# Tuning a nanobody against a DUF5606 protein

The target is a DUF5606 domain-containing protein from Bacteroidota, possibly a single domain of it.

Target sequence: MSLEKVLAISGKPGLYELLVQTRTGFIAESLADGKKSTVGLRNNVSLLSEISIYTYNEEVKLFEVFRNIAAKENNGEAISHKEDNPTLVAYFREVLPEFDEERVYVSDIKKVLNWYNIIQRRGLIAEAFSATATETEAK

Starting nanobody: QVQLVESGGGLVQAGDSLRLSCAASGRSFSQLDMGWFRQAPGKERERVASIAVEGGETDYADSVKGRFTISRDNAKRTLYLQMNTLKPEDTAVYYCAARLMMKPFYWGQGTQVTVSS

Folding the sequences together gives this model.
């Protein structure tokens, strides 16, 4: 499975794989339970590959944040998105020290961590990021 | 597209309360993350409070925690900020902000709040 096909859908939990684009929407498969569903054009949908995170400088791609988490956790799980807000913010500061704390909501941090862990539990972190073994300490 | 209009600002004395409202127009109100930001003269715009669409989770800047309460009414398409125990340092232009998940913010025009001692 390519991470380029992974979607987040506003108002729906978890992540989905894009299977088929149609004129009126698309068919997506839940990464959680493998169930397929039809998603209409009215849904607010984001490809994870196109998501960026605000920083005080330039925006950083979500997958770079995932790469930073993977480096910190040795391709293991991140902390649970269910931790309290101060814990989540402190963790995210370690992962992306320059993140814009005024524009990045704690709910965004929760989404990032939850999405990382969903992908990690599918065994996709090592496959996607270990081959590019990018050093993140300089950033 | 979303349009945001703030109201309820004014001049009050320290210790008073004010309630700000933000009327939202456009589609998808129930899908919006929302928040209040403020900007005092000569300072950068700062987050005051946020309310997420998912779970209705709220968050506050430390300087207002315990004094301010953010809420929303999806039926009225309105975001609120209840400001209690106001201090002179709360003087600022207050902006309503909204976005779809992890998209750029839409901004209101702002409403002035002035707190005299």
């Amino acid at each position: 499975m390519s991470l380029e096909k992974v979607l987040a859908i506003s108002g729906k939990p978890g992540l989905y794989e894009l299977l088929v684009q149609t004129r009126t929407g698309f068919i997506a498969e839940s990464l959680a339970d493998g169930k397929k569903s039809t998603v209409g054009l009215r849904n607010n949908v984001s490809l994870l590959s196109e998501i960026s995170i605000y920083t005080y400088n330039e925006e950083v791609k979500l997958f770079e944040v995932f790469r930073n988490i993977a480096a910190k956790e040795n391709n293991g799980e991140a902390i649970s998105h269910k931790e309290d807000n101060p814990t989540l913010v402190a963790y995210f500061r370690e992962v992306l020290p320059e993140f814009d704390e005024e524009r990045v909501y704690v709910s965004d941090i929760k989404k990032v961590l939850n999405w990382y862990n969903i992908i990690q539990r599918r065994g996709l972190i090592a496959e996607a990021f270990s081959a590019t073994a990018t050093e993140t300490e300089a950033k | 597209q979303v349009q945001l209009v703030e109201s309820g600002g004014g001049l009050v004395q320290a210790g008073d309360s004010l309630r700000l409202s933000c009327a939202a127009s456009g589609r998808s109100f129930s899908q919006l993350d929302m928040g209040w930001f403020r900007q005092a003269p000569g300072k950068e715009r700062e987050r005051v409070a946020s309310i997420a669409v998912e779970g209705g989770e709220t968050d506050y800047a430390d300087s207002v925690k315990g004094r301010f309460t953010i809420s929303r009414d999806n039926a009225k398409r309105t975001l609120y900020l209840q400001m209690n125990t106001l201090k002179p340092e709360d003087t600022a232009v207050y902006y309503c902000a909204a976005r779809l998940m992890m998209k750029p913010f839409y901004w209101g025009q702002g409403t002035q709040v002035t707190v005299s001692s």

The target site combines nonpolar residues (Ala8, Ile51, Ile53, Trp115), tyrosines (Tyr54, Tyr105) and a charged helix (Asp108, Lys110, Lys111). Numbering is sequential along each chain, not an antibody scheme. All structures and effects on binding here are computational predictions, not measurements.

## Lys103→Phe + Phe105→Met

In binder CDR3, Lys103 grazes target Ser46 and its surroundings, while Phe105 rests on target Tyr105. Where does this mutant rank against the starting design?

Below it in predicted binding, with no reliable pose. Losing a ring-to-ring contact may matter, but either mutation could be responsible.

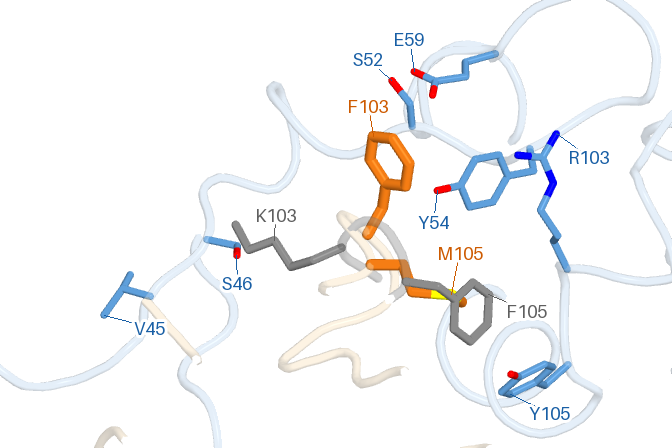
Lys103→Phe + Phe105→Met, with old side chains gray, new ones orange, and target residues, including Ser46, Tyr54 and Tyr105, blue. These views use one predicted model apiece and draw its polar contacts as dashes; the discussion ignores those that don't recur across predictions.

## Met102→Phe

Binder Met102, in CDR3, lies against target Ile51, Asp108 and Trp115. Does phenylalanine outperform it?

Yes, by a large predicted margin, making this the current lead. The ring keeps those contacts and adds target Ile53 and Lys111, probably filling a largely nonpolar pocket more completely. Binder Phe105 also reaches target Tyr54.

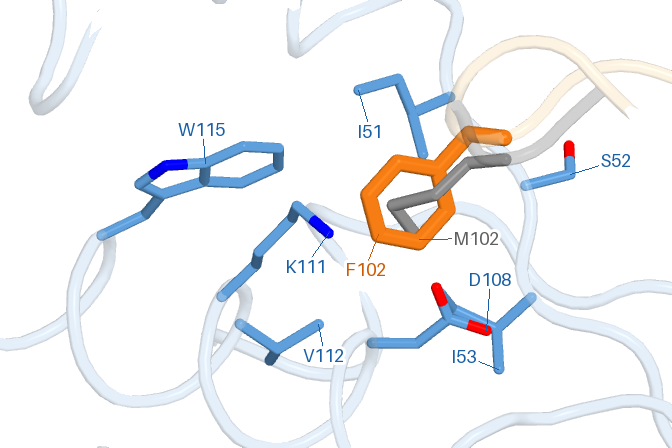
Met102→Phe among target Ile51, Ile53, Lys111 and Trp115.

## Ser50→Pro + Asp59→Glu

In binder CDR2, Ser50 touches target Tyr105, and Asp59 skims target Asn85 and Val106. Is this mutant expected to bind worse?

Yes, far worse. Neither new residue holds a contact, the pose shifts, and links to target Glu102 and Lys110 disappear. Proline may distort the backbone, though its effect is not isolated.

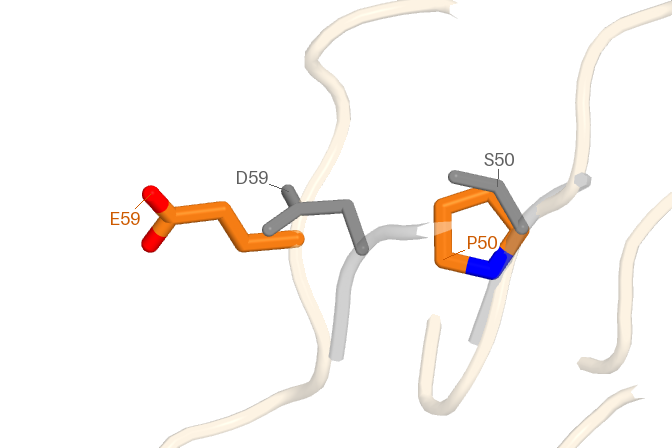
Ser50→Pro + Asp59→Glu, with the old binder laid onto the new pose.

## Arg99→Lys + Phe102→Ala

In binder CDR3, Arg99 forms a salt bridge with target Asp108, and Phe102 fills the pocket. Do these mutations compromise recognition?

Yes, severely in the prediction, and no dependable pose emerges. Alanine presumably leaves the pocket empty, while lysine may not reproduce arginine's geometry.

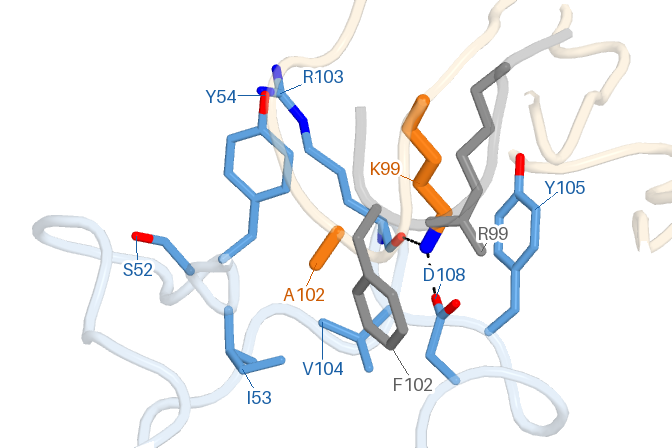
Arg99→Lys + Phe102→Ala near target Ile53, Tyr105 and Asp108.

## Gly35→Gln + Glu57→Tyr

Binder Gly35, in CDR1, brushes target Tyr105; Glu57, in CDR2, forms a salt bridge with target Lys110. Does predicted binding go up, go down or stay flat?

Sharply down, and the pose is uncertain. Crowding at position 35 or the lost charge pair could be the cause.

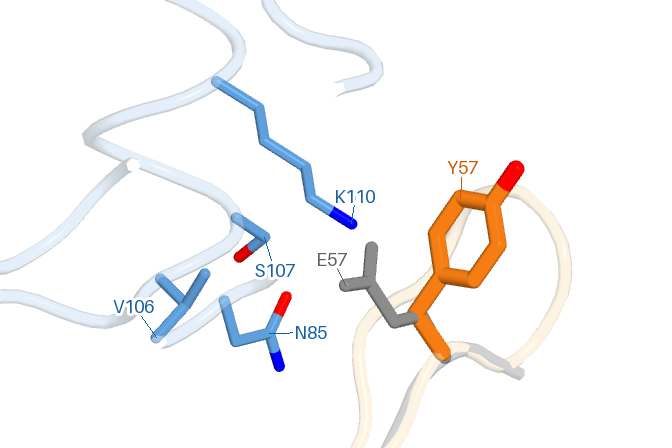
Glu57→Tyr laid onto the earlier pose, near target Asn85 and Lys110.

## Glu54→Ser + Thr58→Val

In binder CDR2, Glu54 grazes target Gly11 and Lys12, and Thr58 has no consistent partner. Is binding preserved, improved or reduced?

Preserved, by prediction, and the lead stays. Ser54 holds no contact and Val58 only skims target Asn85, suggesting both positions are peripheral here.

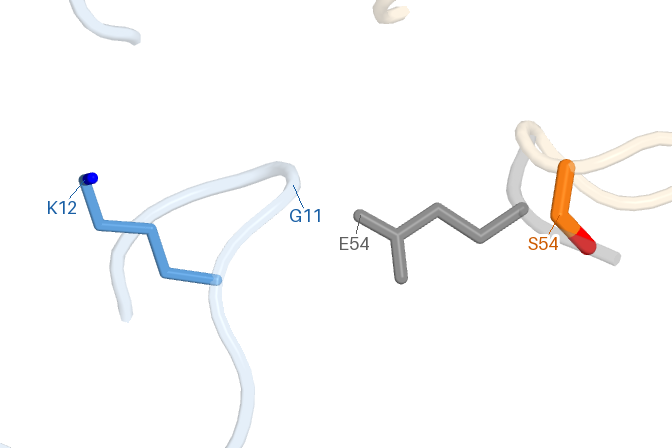
Glu54→Ser beside target Gly11 and Lys12.

## Met101→Ala + Phe102→Leu

Next to pocket-filling Phe102, binder Met101 covers target Ala8, Ser10, Lys111 and Trp115. How does this mutant rank against the current lead?

Far below it in computed binding. Ala101 retains only target Lys111, and Leu102 misses target Ile53. Together, the smaller side chains probably bury less nonpolar surface.

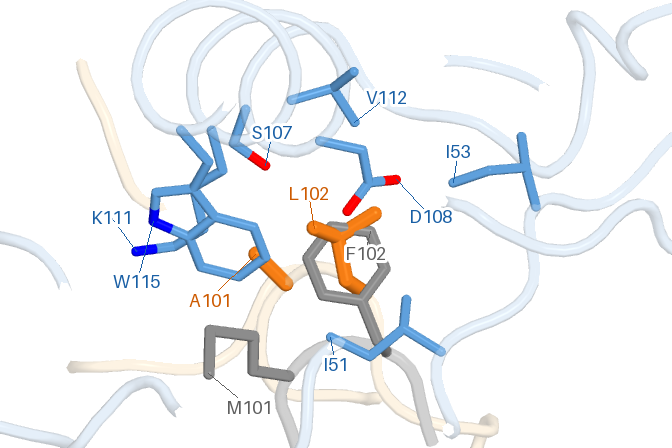
Met101→Ala + Phe102→Leu near target Ile53, Lys111 and Trp115.

## Met101→Ile + Pro104→Arg

Binder Met101 spans the patch around target Ala8, while Pro104, also in CDR3, brushes target Tyr54. Does this mutant outperform the current lead?

No, they are predicted to perform alike, so the lead stands. Ile101 touches only target Lys111, and Arg104 still just brushes Tyr54. Either the lost packing is tolerable or arginine offsets it.

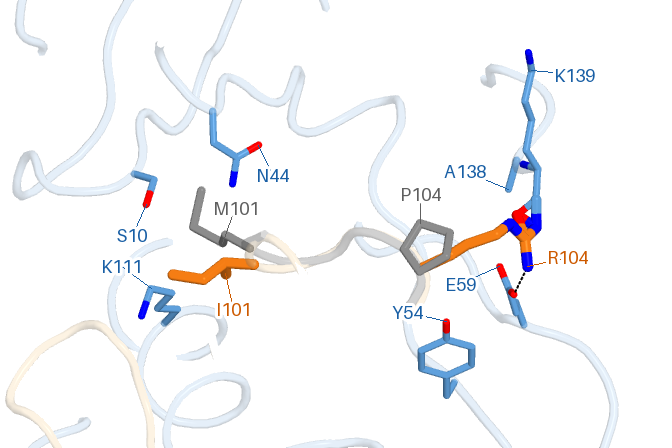
Met101→Ile + Pro104→Arg near target Ser10, Tyr54, Glu59 and Lys111.

## Leu100→Ile + Pro104→Arg

Binder Leu100, in CDR3, leans on target Asn44, and Pro104 hardly meets target Tyr54. Will this mutant bind worse?

No, it is predicted to bind better and becomes the current lead. Both positions keep their partners, but hydrogen bonds appear from binder Gln31 to target Asn44 and from binder Arg99 to the target Arg103 backbone. The loop may settle more favorably, though neither mutation earns sole credit.

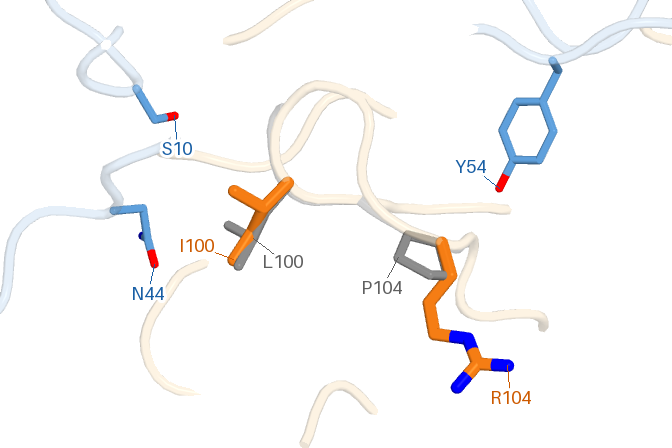
Leu100→Ile + Pro104→Arg with target Ser10, Asn44 and Tyr54.

## Glu57→Gln

Binder Glu57 pairs its charge with target Lys110. Does neutralizing it compromise recognition?

No, modelled recognition is about the same, and the lead is unchanged. Gln57 still lies against Lys110 and hydrogen-bonds to it, apparently an adequate substitute for the salt bridge.

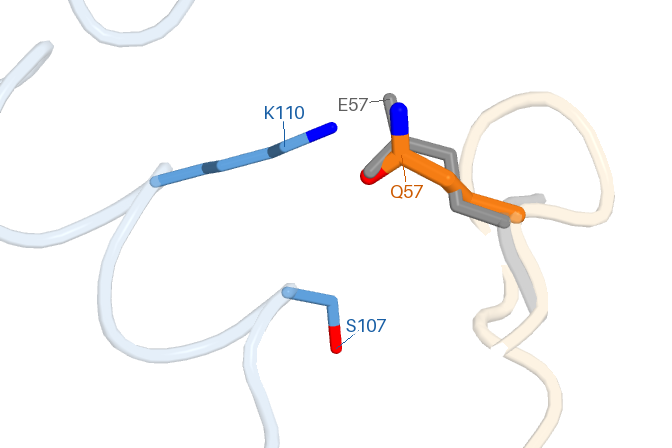
Glu57→Gln beside target Ser107 and Lys110.

## Met34→Leu + Met101→Tyr

Binder Met34, in CDR1, grazes target Tyr105, and Met101 lies across target Ala8, Ser10, Lys111 and Trp115. Is predicted binding up, down or flat?

Down. Both replacements keep the same partners, so the contacts do not explain the drop.

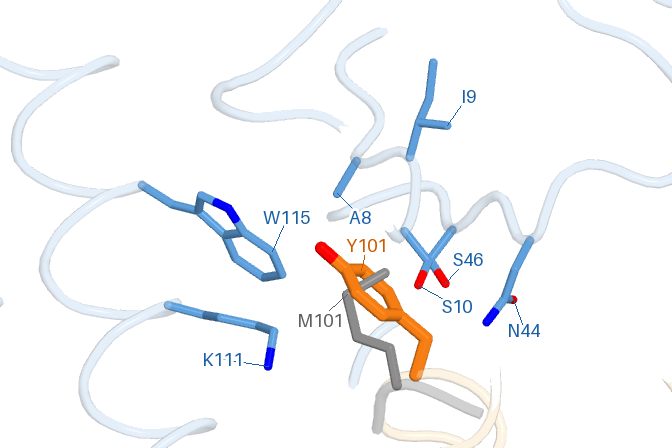
Met101→Tyr among target Ala8, Ser10, Lys111 and Trp115.

## Ser50→Ile

Binder Ser50 sits against target Tyr105. Does isoleucine preserve, improve or reduce binding?

It preserves predicted binding and is not carried forward. Ile50 also meets Tyr105. Gains at target Asn44 and Tyr54 may balance binder Arg47's lost hydrogen bonds to target Glu102.

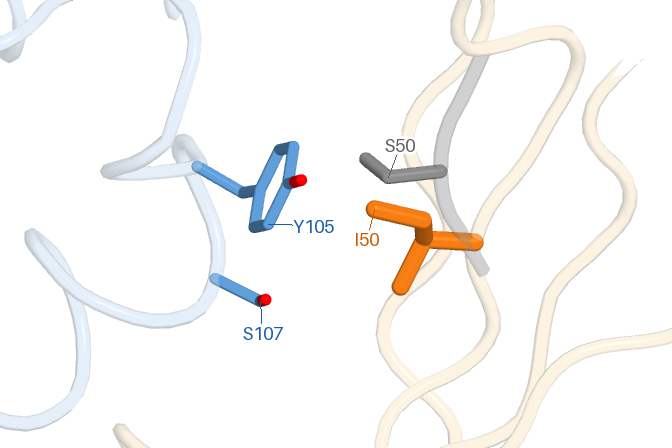
Ser50→Ile beside target Tyr105 and Ser107.

## Arg99→Phe + Ile100→Thr

Binder Arg99 engages target Asp108, Tyr105 and the Arg103 backbone, while Ile100 touches target Asn44. Where does this mutant stand against the current lead?

Far below in predicted binding, without a trustworthy pose. Phenylalanine cannot supply arginine's salt bridge or side-chain hydrogen bonds, a likely cost, although threonine may contribute.

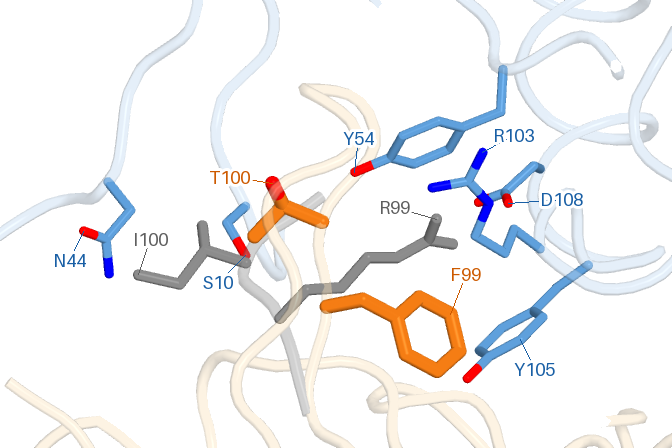
Arg99→Phe + Ile100→Thr laid onto the earlier pose, near target Asn44, Tyr105 and Asp108.

## Ser50→Phe + Gly56→Asn

In binder CDR2, Ser50 contacts target Tyr105, and Gly56 has no regular partner. Does this mutant beat the current lead?

Yes, in the prediction, and it takes over. Phe50 rests on Tyr105, while Asn56 stays unengaged. Contacts grow around target Ser10, Gly11 and Asn44 and recede at Glu102. Aromatic packing plausibly helps, but is not tested alone.

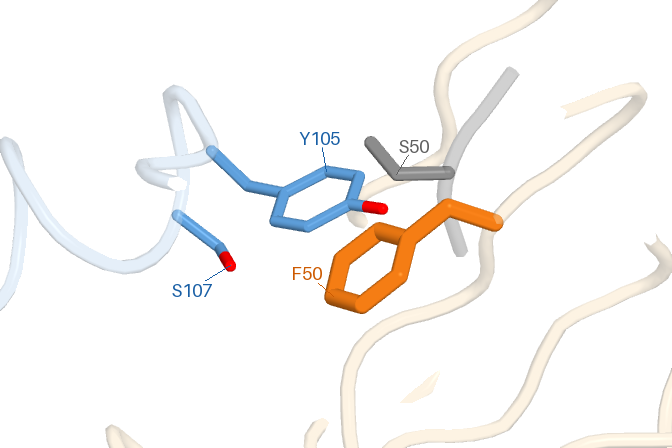
Ser50→Phe beside target Tyr105 and Ser107.

## Phe50→Gly + Arg104→Ile

Binder Phe50 presses on target Tyr105. Binder Arg104 hydrogen-bonds through its backbone to target Tyr54 and lies near the like-charged target Arg103. Is this mutant going to bind worse?

Yes, much worse by prediction. Ile104 keeps the backbone bond, but Gly50 scarcely reaches Tyr105, and some packing on target Ser10, Asn44 and Lys111 is lost. The interface probably loosens overall.

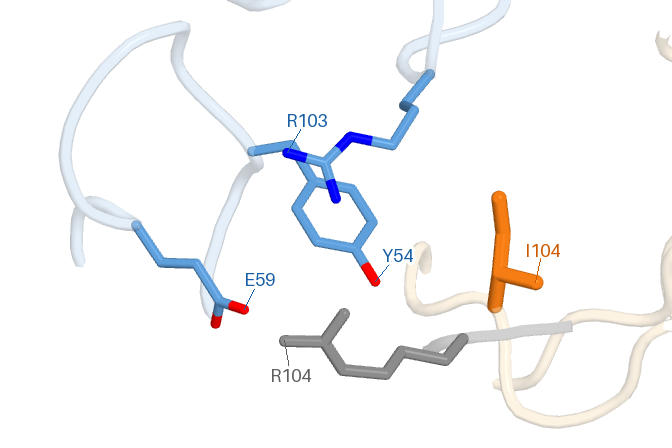
Arg104→Ile near target Tyr54, Glu59 and Arg103.

## Phe50→Ser + Phe102→Met

Binder Phe50 meets target Tyr105, and Phe102 occupies the pocket. Does restoring both starting residues compromise recognition?

Yes, predicted recognition suffers. Ser50 still touches Tyr105, but Met102 loses target Ile53, Lys111 and Val112. That fits the earlier benefit of Phe102 alone, though position 50 may contribute.

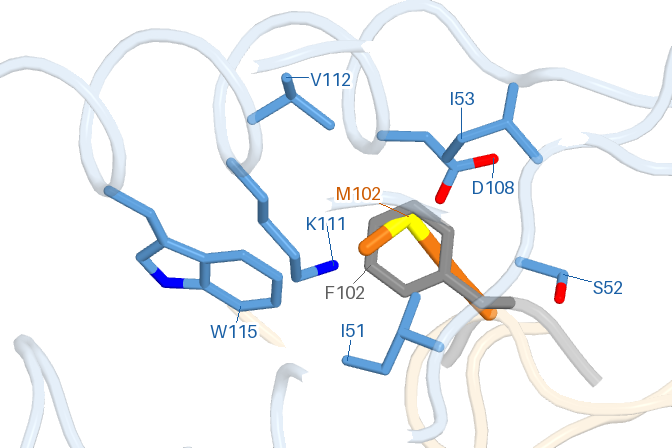
Phe102→Met among target Ile53, Lys111, Val112 and Trp115.

## Gln31→Leu + Phe50→Lys

Binder Gln31, in CDR1, hydrogen-bonds to target Ser10 and Asn44, while Phe50 lies on target Tyr105. Does predicted binding rise, fall or hold?

It rises, making this the current lead. Leu31 stays against both partners without hydrogen bonds. Lys50 keeps the Tyr105 contact and bonds to the target backbone at Glu102 and Val104. Lysine's long stem and polar tip seem suited here, though the two mutations' effects are not separated.

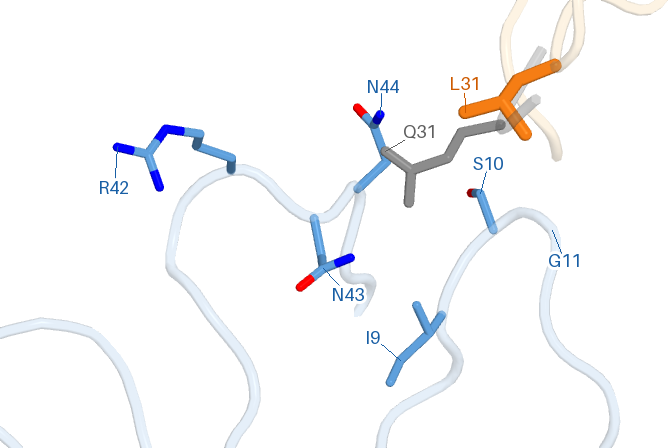
Gln31→Leu near target Ser10, Asn43 and Asn44.

## Glu57→Ala + Phe105→Tyr

Binder Glu57 bonds with target Asn85 and Lys110, and binder Phe105 nestles against target Tyr54, Arg103 and Tyr105. Is binding preserved, improved or reduced?

Reduced, according to the prediction. Ala57 holds no contact, and the new tyrosine gains a hydrogen bond to the target Arg103 backbone but leaves target Tyr105. The losses probably outweigh that gain.

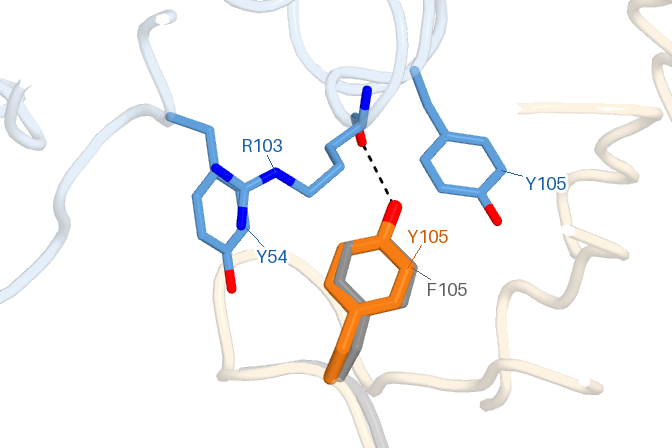
Binder Phe105→Tyr near target Tyr54, Arg103 and Tyr105.

## What does this target want from a binder?

The best design carries Gln31→Leu + Ser50→Lys + Gly56→Asn + Leu100→Ile + Met102→Phe + Pro104→Arg. It has a confidently modelled interface and is predicted to bind far better than the start.

Final sequence: QVQLVESGGGLVQAGDSLRLSCAASGRSFSLLDMGWFRQAPGKERERVAKIAVEGNETDYADSVKGRFTISRDNAKRTLYLQMNTLKPEDTAVYYCAARIMFKRFYWGQGTQVTVSS

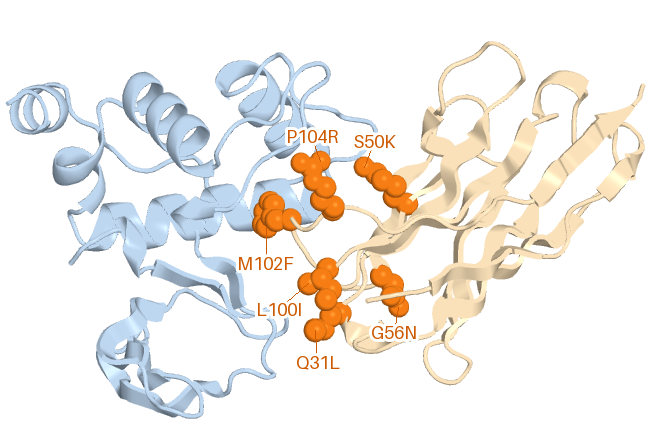
The final complex, with the target pale blue, the binder pale orange and side chains that differ from the start as orange spheres.

The predictions most clearly favor phenylalanine at binder position 102, in the pocket lined by target Ile51, Ile53, Val112 and Trp115. Evidence from paired mutations also supports binder Arg99 opposite target Asp108, a medium-sized nonpolar residue at 101, and binder Phe105 against the target's tyrosines.

Binder position 50 accepts varied side chains that reach target Tyr105, with lysine adding bonds to the target backbone. Position 57 appears to need a polar partner for target Lys110, charged or not. In the final model, binder Leu31 covers target Ser10 and Asn44, and binder Arg104 pairs with target Glu59.

The predictions disfavor mutants that shrink 101 and 102 together, replace Arg99, put proline or glycine at 50, or put alanine or tyrosine at 57, although each warning rests on paired mutations.